# Redesigning a nanobody against the HAD-like hydrolase P8B7.31

The target was HAD-like hydrolase superfamily protein P8B7.31 from *Schizosaccharomyces pombe*: MVKNIEFPKCVVFDLDYTLWPLWIDTHVTAPFKPSKNDPGVLIDKYGTEICFYSDITGILQELRNQKVTLCVASRTCAPKYAKQALNLMKVPIDGSLKPAIEFFTYVKAWPGSKMDHFKEIHNESGIDYREMVFFDDESRNREVERLGVTFLEKIKKNSLNILSFLKNHMHG

The starting binder was a 116-residue nanobody: QLQLVESGGGLVQAGGSLRLSCTASGSTYAMGWFRQGPGKEREFVAYISRIDGDTYYADSVKGRFTISRDNAKNTLYLQMNSLKSEDTAVYYCAAKTRSSPYLDVWGKGTRVTVSS

Co-folded model of the target and the binder:
């Protein structure tokens, strides 16, 4: 059956408090290693856990199944550790455990306004800004709407609404 | 309130060098350099990791600028070599504390003008 809902061509995610409930630069301390009991959970130097919100992996899988290009745009002051964490977390992708970073075609992480992150994604992908949806927990990042990107503020309480909102917003 | 004071800007001929300083009035977790050229949006220039000292540079300045930090003096530096006219901008120091998710404290900036 053909689905009734058209997904956007590209969805961009913030990291901190959007994909995981922490600040990767200050709430955890490298080195990180996968947990022995759950390869999707990392343990930092002091035993602090790093993992996605419980619904995120399923959301990323569904978007991938719909052929949506997935990207990260992060202002983090620890870009090396953000990328390291995504590479070390093993999550189900296409039926096998793979590094979570493999969900994302572009991972853009450095301090500063996300206008430049989106310009790089646009230039490298050729995807029109109007075909991009951005989830971020911080309303000040709404400035990307000036490029034509659809900004959606993530409500920390209920990440499951991301797919529901996309299906409703994109109904056309 | 955390305050940042930049210094070291000025007029310099293309090919020349300039060293910027930024002194923080209190504890900072992370600091970086940004700039805003005429008619442009503020852009990232350089960042140094507090944790491991790794450096990150915008492509436009790689190989020409060097960022460093003196933690004892709460001072961030930017050594700018082989300056070009496109480096003309107001240069801003930015910082964060542990309670902030990103660099959200800004200095007033120091002007760098590169003449040909």
């Amino acid at each position: 059956m053909v689905k009734n809902i058209e997904f956007p061509k590209c969805v961009v995610f913030d990291l901190d408090y959007t994909l995981w409930p922490l600040w990767i630069d200050t709430h955890v301390t490298a080195p990180f290693k996968p947990s022995k009991n759950d390869p999707g959970v990392l343990i930092d130097k002091y035993g602090t856990e790093i993992c996605f919100y419980s619904d995120i992996t399923g959301i990323l899988q569904e978007l991938r199944n719909q052929k949506v290009t997935l990207c990260v745009a992060s202002r983090t002051c620890a870009p090396k550790y953000a990328k390291q964490a995504l590479n070390l977390m093993k999550v189900p992708i296409d039926g096998s455990l793979k590094p979570a970073i493999e969900f994302f075609t572009y991972v853009k992480a450095w301090p500063g306004s996300k206008m430049d992150h989106f310009k790089e994604i646009h230039n490298e992908s050729g995807i029109d800004y109007r075909e991009m949806v951005f989830f971020d927990d911080e309303s000040r990042n709404r400035e990307v709407e000036r490029l034509g990107v659809t900004f959606l503020e993530k409500i920390k309480k209920n990440s499951l609404n991301i797919l529901s909102f996309l299906k409703n917003h994109m109904h056309g | 309130q955390l305050q940042l004071v930049e210094s070291g800007g000025g007029l310099v001929q293309a090919g020349g060098s300039l060293r910027l300083s930024c002194t923080a009035s209190g504890s900072t977790y992370a600091m970086g350099w940004f700039r805003q050229g005429p008619g442009k949006e503020r852009e990232f220039v350089a960042y140094i990791s507090r944790i491991d000292g790794d450096t990150y540079y915008a492509d436009s300045v790689k190989g020409r600028f060097t960022i460093s930090r003196d933690n004892a003096k709460n001072t961030l530096y930017l050594q700018m070599n082989s300056l070009k006219s496109e480096d003309t901008a107001v240069y801003y120091c930015a910082a964060k504390t542990r309670s902030s998710p990103y660099l959200d404290v800004w200095g007033k900036g120091t002007r760098v003008t590169v003449s040909s």

The site centred on the target's Cys77, Pro79 and Pro111, a largely nonpolar patch accompanied by Trp23, Tyr81, Trp110 and charged residues such as Asp25 and Lys80. Nanobody numbering is sequential and follows no antibody scheme. All structures and effects on binding came from computational prediction, not experiment.

## Round 1: S99R+P101G

S99R+P101G underperformed the starting sequence in silico. The binder's Pro101 had rested against target Trp23, which Ser99 only grazed. The variant could not be placed reliably, but exchanging rigid proline for glycine may have loosened the loop.

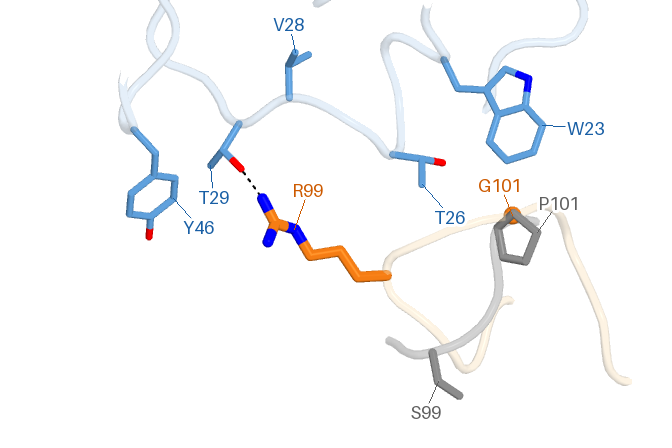
S99R+P101G near target Trp23 and Thr26, with the old binder overlaid on the new pose (old side chains gray, new orange, target residues blue). Throughout, dashed lines are the polar contacts of just the one model drawn; the text goes by what most predictions agree on, which may be fewer bonds.

## Round 2: I51S+K96D+R98Y+S99R

Predicted affinity fell with I51S+K96D+R98Y+S99R. In the parent sequence, Ile51 touched target Tyr81 and Lys96 formed a salt bridge with target Asp25. No dependable pose emerged, although an aspartate at 96 could plausibly have repelled Asp25.

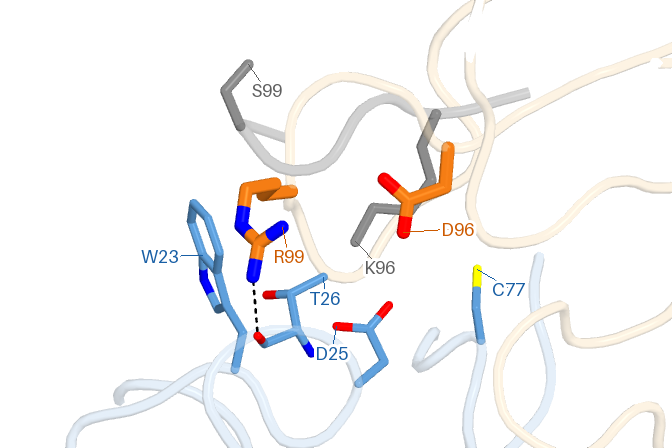
K96D and S99R with target Trp23, Asp25, Thr26 and Cys77.

## Round 3: Y47M+D52L+Y56E+S100L

Y47M+D52L+Y56E+S100L was predicted to diminish binding. It removed side chains that had hydrogen-bonded to the target's Cys77 backbone (Tyr47), paired with its Lys80 (Asp52) and covered its Pro79 (Tyr56). With the new pose uncertain, no single loss could be blamed.

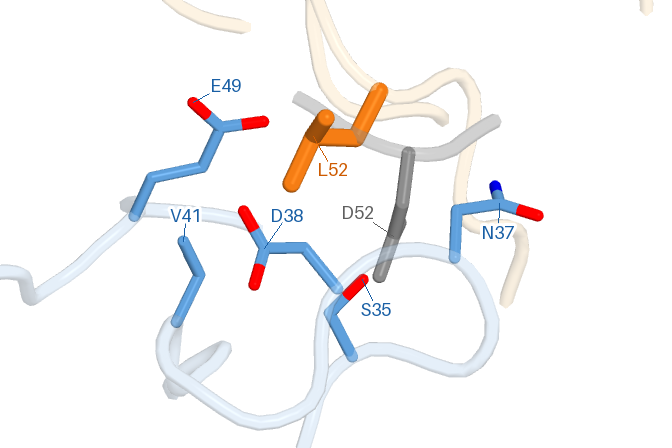
D52L near target Asn37 and Asp38, with the old binder overlaid on the new pose.

## Round 4: T97S+S99R

The modelled interaction got weaker with T97S+S99R. The binder's Thr97 had made no steady contact and Ser99 had only brushed target Trp23. The variant's placement was unreliable, and the contacts left the decline unexplained.

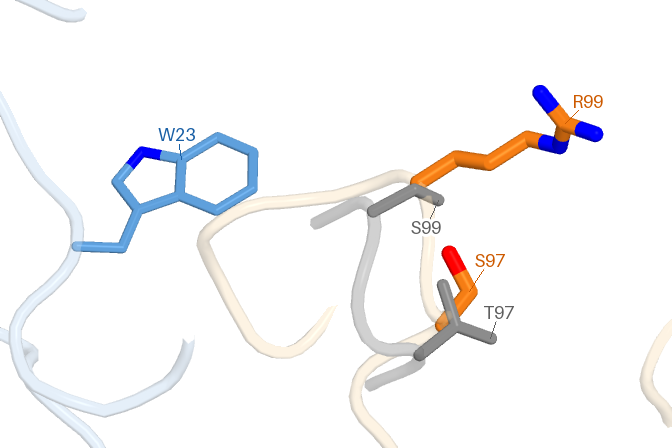
T97S+S99R with target Trp23.

## Round 5: Y29K+I51V

Y29K+I51V underperformed in silico. The binder's Tyr29 had lain against target Asp25 and Thr26, hydrogen-bonding to the Asp25 backbone, while Ile51 met target Tyr81. Lysine might seem suited to an acidic neighbour, but no trustworthy pose supported that pairing.

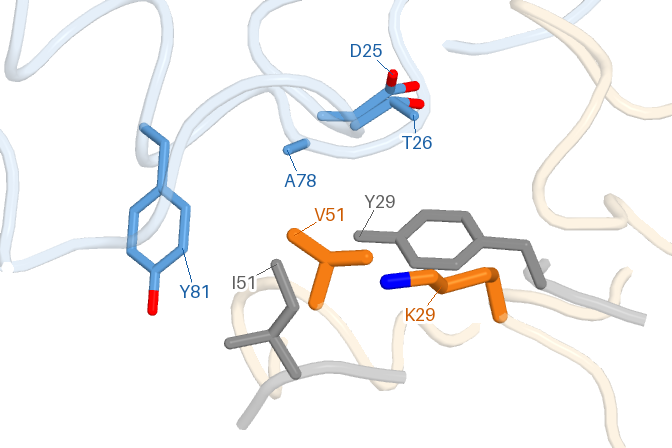
Y29K+I51V with target Asp25, Thr26, Ala78 and Tyr81.

## Round 6: K96D+R98Y+S99R+Y102F

With K96D+R98Y+S99R+Y102F, predicted affinity fell. The charge facing target Asp25 was again reversed, and binder residue 102, previously against target Glu138 and Arg140, lost its hydroxyl. Either could have mattered, but the geometry was too uncertain to tell.

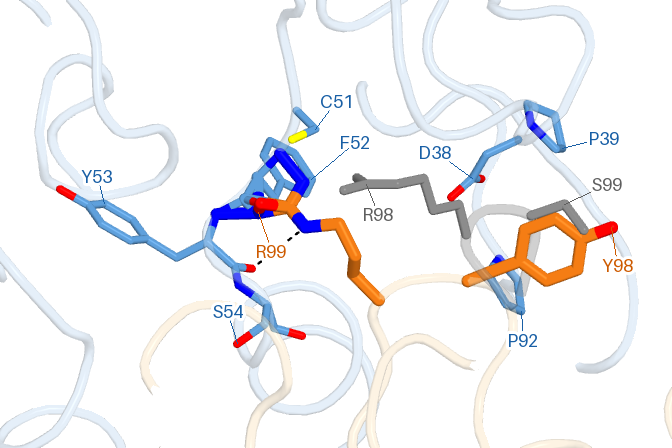
R98Y and S99R near target Phe52 and Tyr53, with the old binder overlaid on the new pose.

## Round 7: I51A+S99Y

I51A+S99Y outperformed the starting design in silico and became the parent sequence. Ala51 scarcely reached target Tyr81, and Tyr99 only skimmed target Trp23. Elsewhere, the binder's Lys96 and Tyr102 gained hydrogen bonds to target Thr26 and Asn141, respectively, while its Asp52 lost the salt bridge to target Lys80. The benefit therefore seemed indirect.

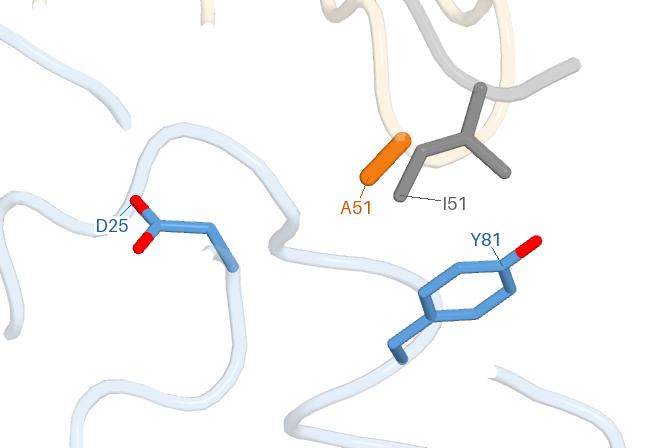
I51A with target Asp25 and Tyr81.

## Round 8: A51I+D54E

A51I+D54E weakened the modelled interaction relative to the new parent sequence. The binder's Asp54 had formed a salt bridge with target Lys80. Glutamate's extra length may have suited that pairing less well, but the pose was unresolved and residue 51 had changed too.

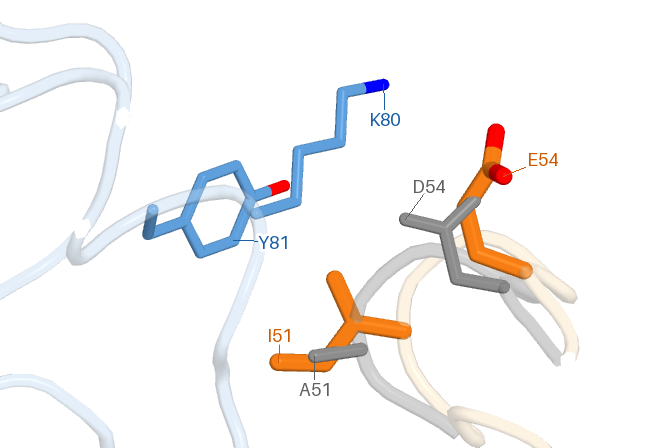
A51I+D54E near target Lys80 and Tyr81, with the old binder overlaid on the new pose.

## Round 9: K96N+Y99R

Predicted affinity fell sharply with K96N+Y99R. The binder's Lys96 had engaged the target through a salt bridge to Asp25, a hydrogen bond to Thr26 and packing against Cys77. A shorter, neutral asparagine probably could not fill these roles, though no reliable structure showed this.

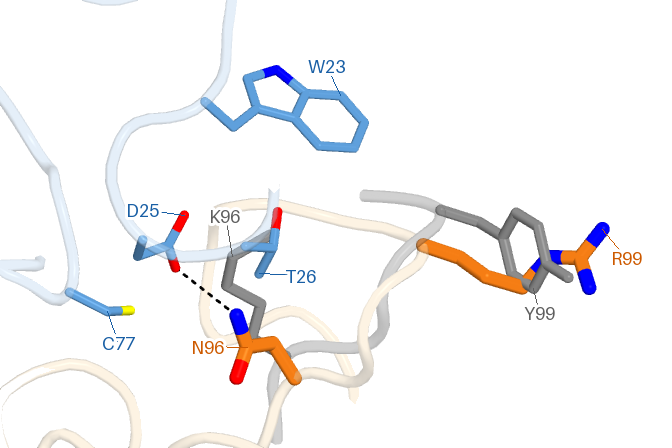
K96N+Y99R with target Trp23, Asp25, Thr26 and Cys77.

## Round 10: A30Y+P101S

A30Y+P101S was predicted to diminish binding greatly. The binder's Ala30 had sat against target Cys77, and its Pro101 against target Trp23. The variant found no convincing placement. Tyrosine may have crowded the first contact, or serine weakened the second.

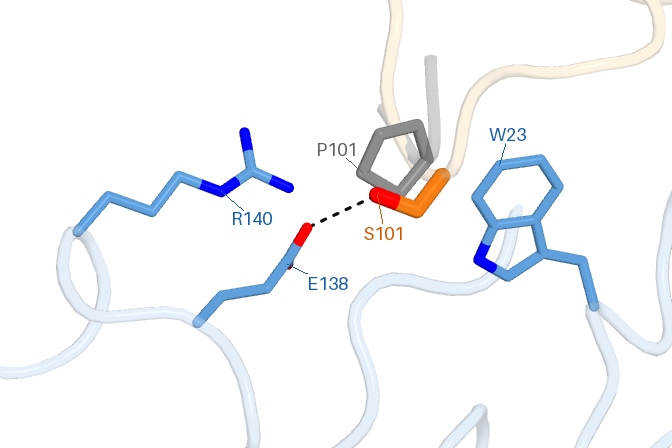
P101S with target Trp23, Glu138 and Arg140.

## Round 11: Y29L+Y99A

Y29L+Y99A left predicted affinity essentially unchanged and was not kept. Leu29 only grazed target Thr26, where tyrosine had packed, and Ala99 remained marginal to target Trp23. Neither aromatic ring appeared essential in this background.

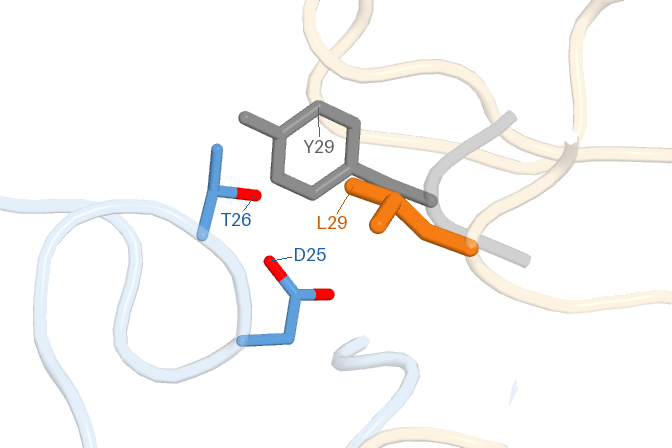
Y29L with target Asp25 and Thr26.

## Round 12: Y47F+A51I+Y56M+Y99R

The modelled interaction got much stronger with Y47F+A51I+Y56M+Y99R, which became the parent sequence. The pose shifted. Phe47 gave up the hydrogen bond to target Cys77 but stayed against that residue and Pro111. Ile51 nestled among target Asp25, Cys77, Ala78 and Tyr81, with a backbone hydrogen bond to the last. Met56 met target Pro79 instead of Trp110, and Arg99 hydrogen-bonded to the target's Thr26 backbone.

Better nonpolar packing may have outweighed the loss of the binder's Lys96 salt bridge. Both A51I and Arg99 had appeared in underperforming variants, suggesting that the accompanying changes mattered.

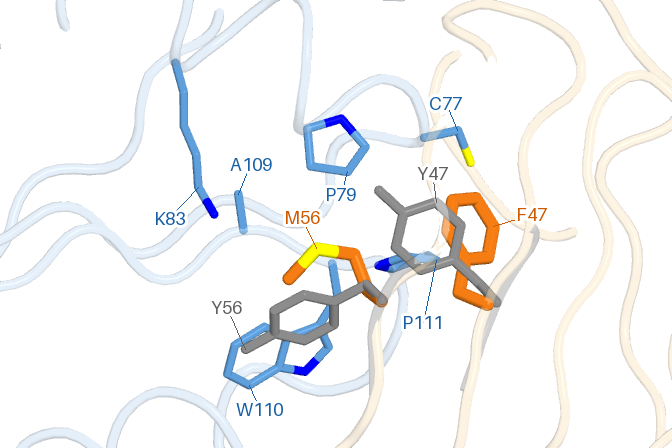
Y47F and Y56M near target Cys77, Pro79, Trp110 and Pro111, with the old binder overlaid on the new pose.

## Round 13: Y29L+S100A

Y29L+S100A was predicted to boost binding and was carried forward. Binder residue 29 had no steady contact before or after, and Ala100 merely brushed target Thr26. The gain may have come through the binder's Lys96, which acquired hydrogen bonds to target Thr26 and the Asp25 backbone, even as Arg99 lost its own bond.

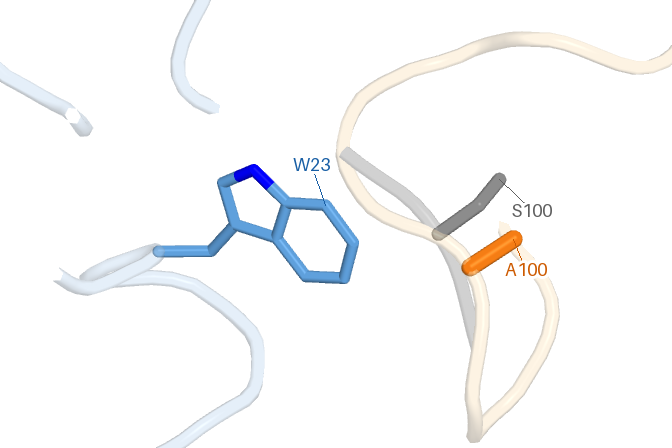
S100A with target Trp23.

## Round 14: F47Y+M56Y+R99S+A100S

F47Y+M56Y+R99S+A100S, all returns to starting residues, underperformed by a wide margin in silico. Tyr47 recovered its hydrogen bond to target Cys77, and salt bridges to target Asp25 and Lys80 returned. However, binder residues 44 and 56 both lost their packing against target Trp110. The restored polar contacts were evidently not enough.

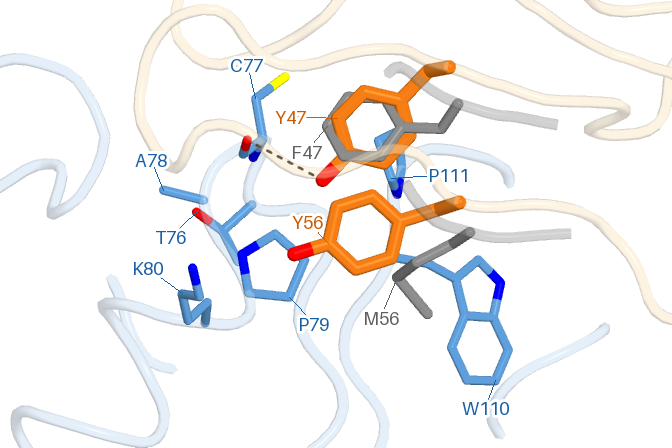
F47Y and M56Y with target Cys77, Pro79, Trp110 and Pro111.

## Round 15: A100Y+P101N

With A100Y+P101N, predicted affinity fell steeply. Tyr100 hardly engaged the target, and Asn101 traded proline's packing against target Trp23 for a hydrogen bond to Arg140. Binder residues 34, 51 and 56 also lost packing contacts, suggesting a disturbance that spread beyond the loop.

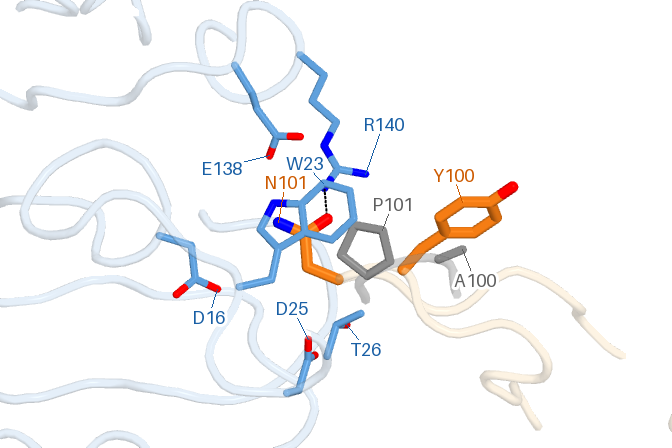
A100Y+P101N with target Trp23, Asp25, Thr26 and Arg140.

## Round 16: F47S+G53E

F47S+G53E made the modelled interaction much weaker. The binder's Phe47 had covered target Cys77, Pro79 and Pro111, a patch that small, polar serine would probably fill poorly. Replacing Gly53, near target Lys80, may also have strained the binder's backbone. Without a credible pose, neither explanation could be checked.

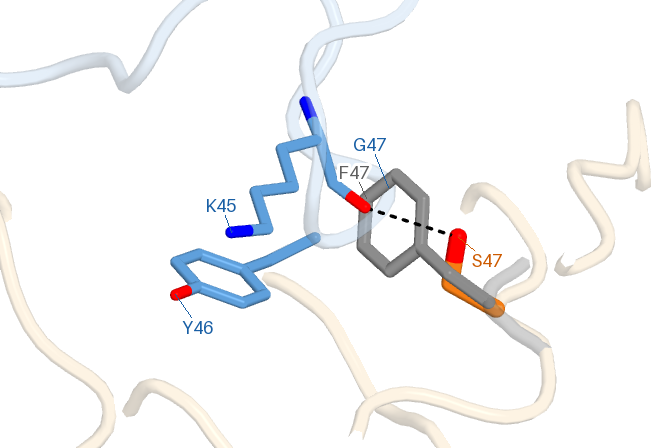
F47S near target Lys45, Tyr46 and Gly47, with the old binder overlaid on the new pose.

## The final design: Y29L+Y47F+Y56M+S99R+S100A

The best design came from round 13 and far outperformed the starting nanobody in silico, with a confidently predicted interface: QLQLVESGGGLVQAGGSLRLSCTASGSTLAMGWFRQGPGKEREFVAFISRIDGDTMYADSVKGRFTISRDNAKNTLYLQMNSLKSEDTAVYYCAAKTRRAPYLDVWGKGTRVTVSS

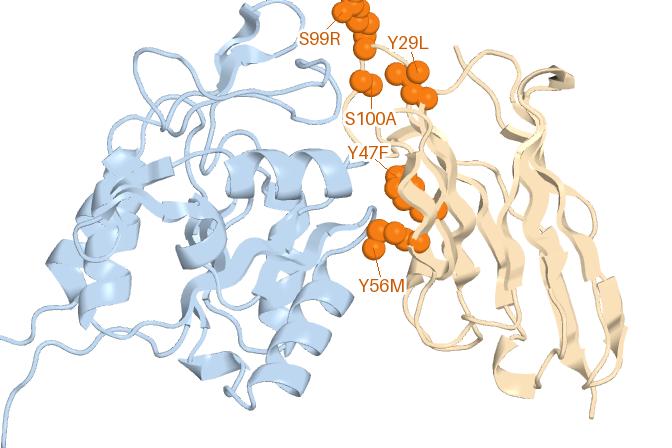
The final complex, with the target pale blue, the binder pale orange and side chains that differ from the start as orange spheres.

## What this target wants from a binder

The predictions favored nonpolar coverage of the target's Cys77, Pro79, Tyr81, Trp110 and Pro111. The binder supplied this with a small Ala30, aromatic Phe34, Phe44 and Phe47, and hydrophobic Ile51, Met56 and Leu103. They also favored a long, positive Lys96 beside target Asp25 and Thr26, and a rigid Pro101 against target Trp23. In the final model, binder Asp52 and Tyr102 added hydrogen bonds, while Glu41 and Asp104 paired with target Arg146 and Arg140, respectively.

The predictions disfavored variants with aspartate or asparagine at binder position 96, a replacement for Pro101, a bulky residue at 30 or serine at 47. Regaining salt bridges while losing packing also fared poorly. Because every round combined changes, these preferences remained inferences about individual positions.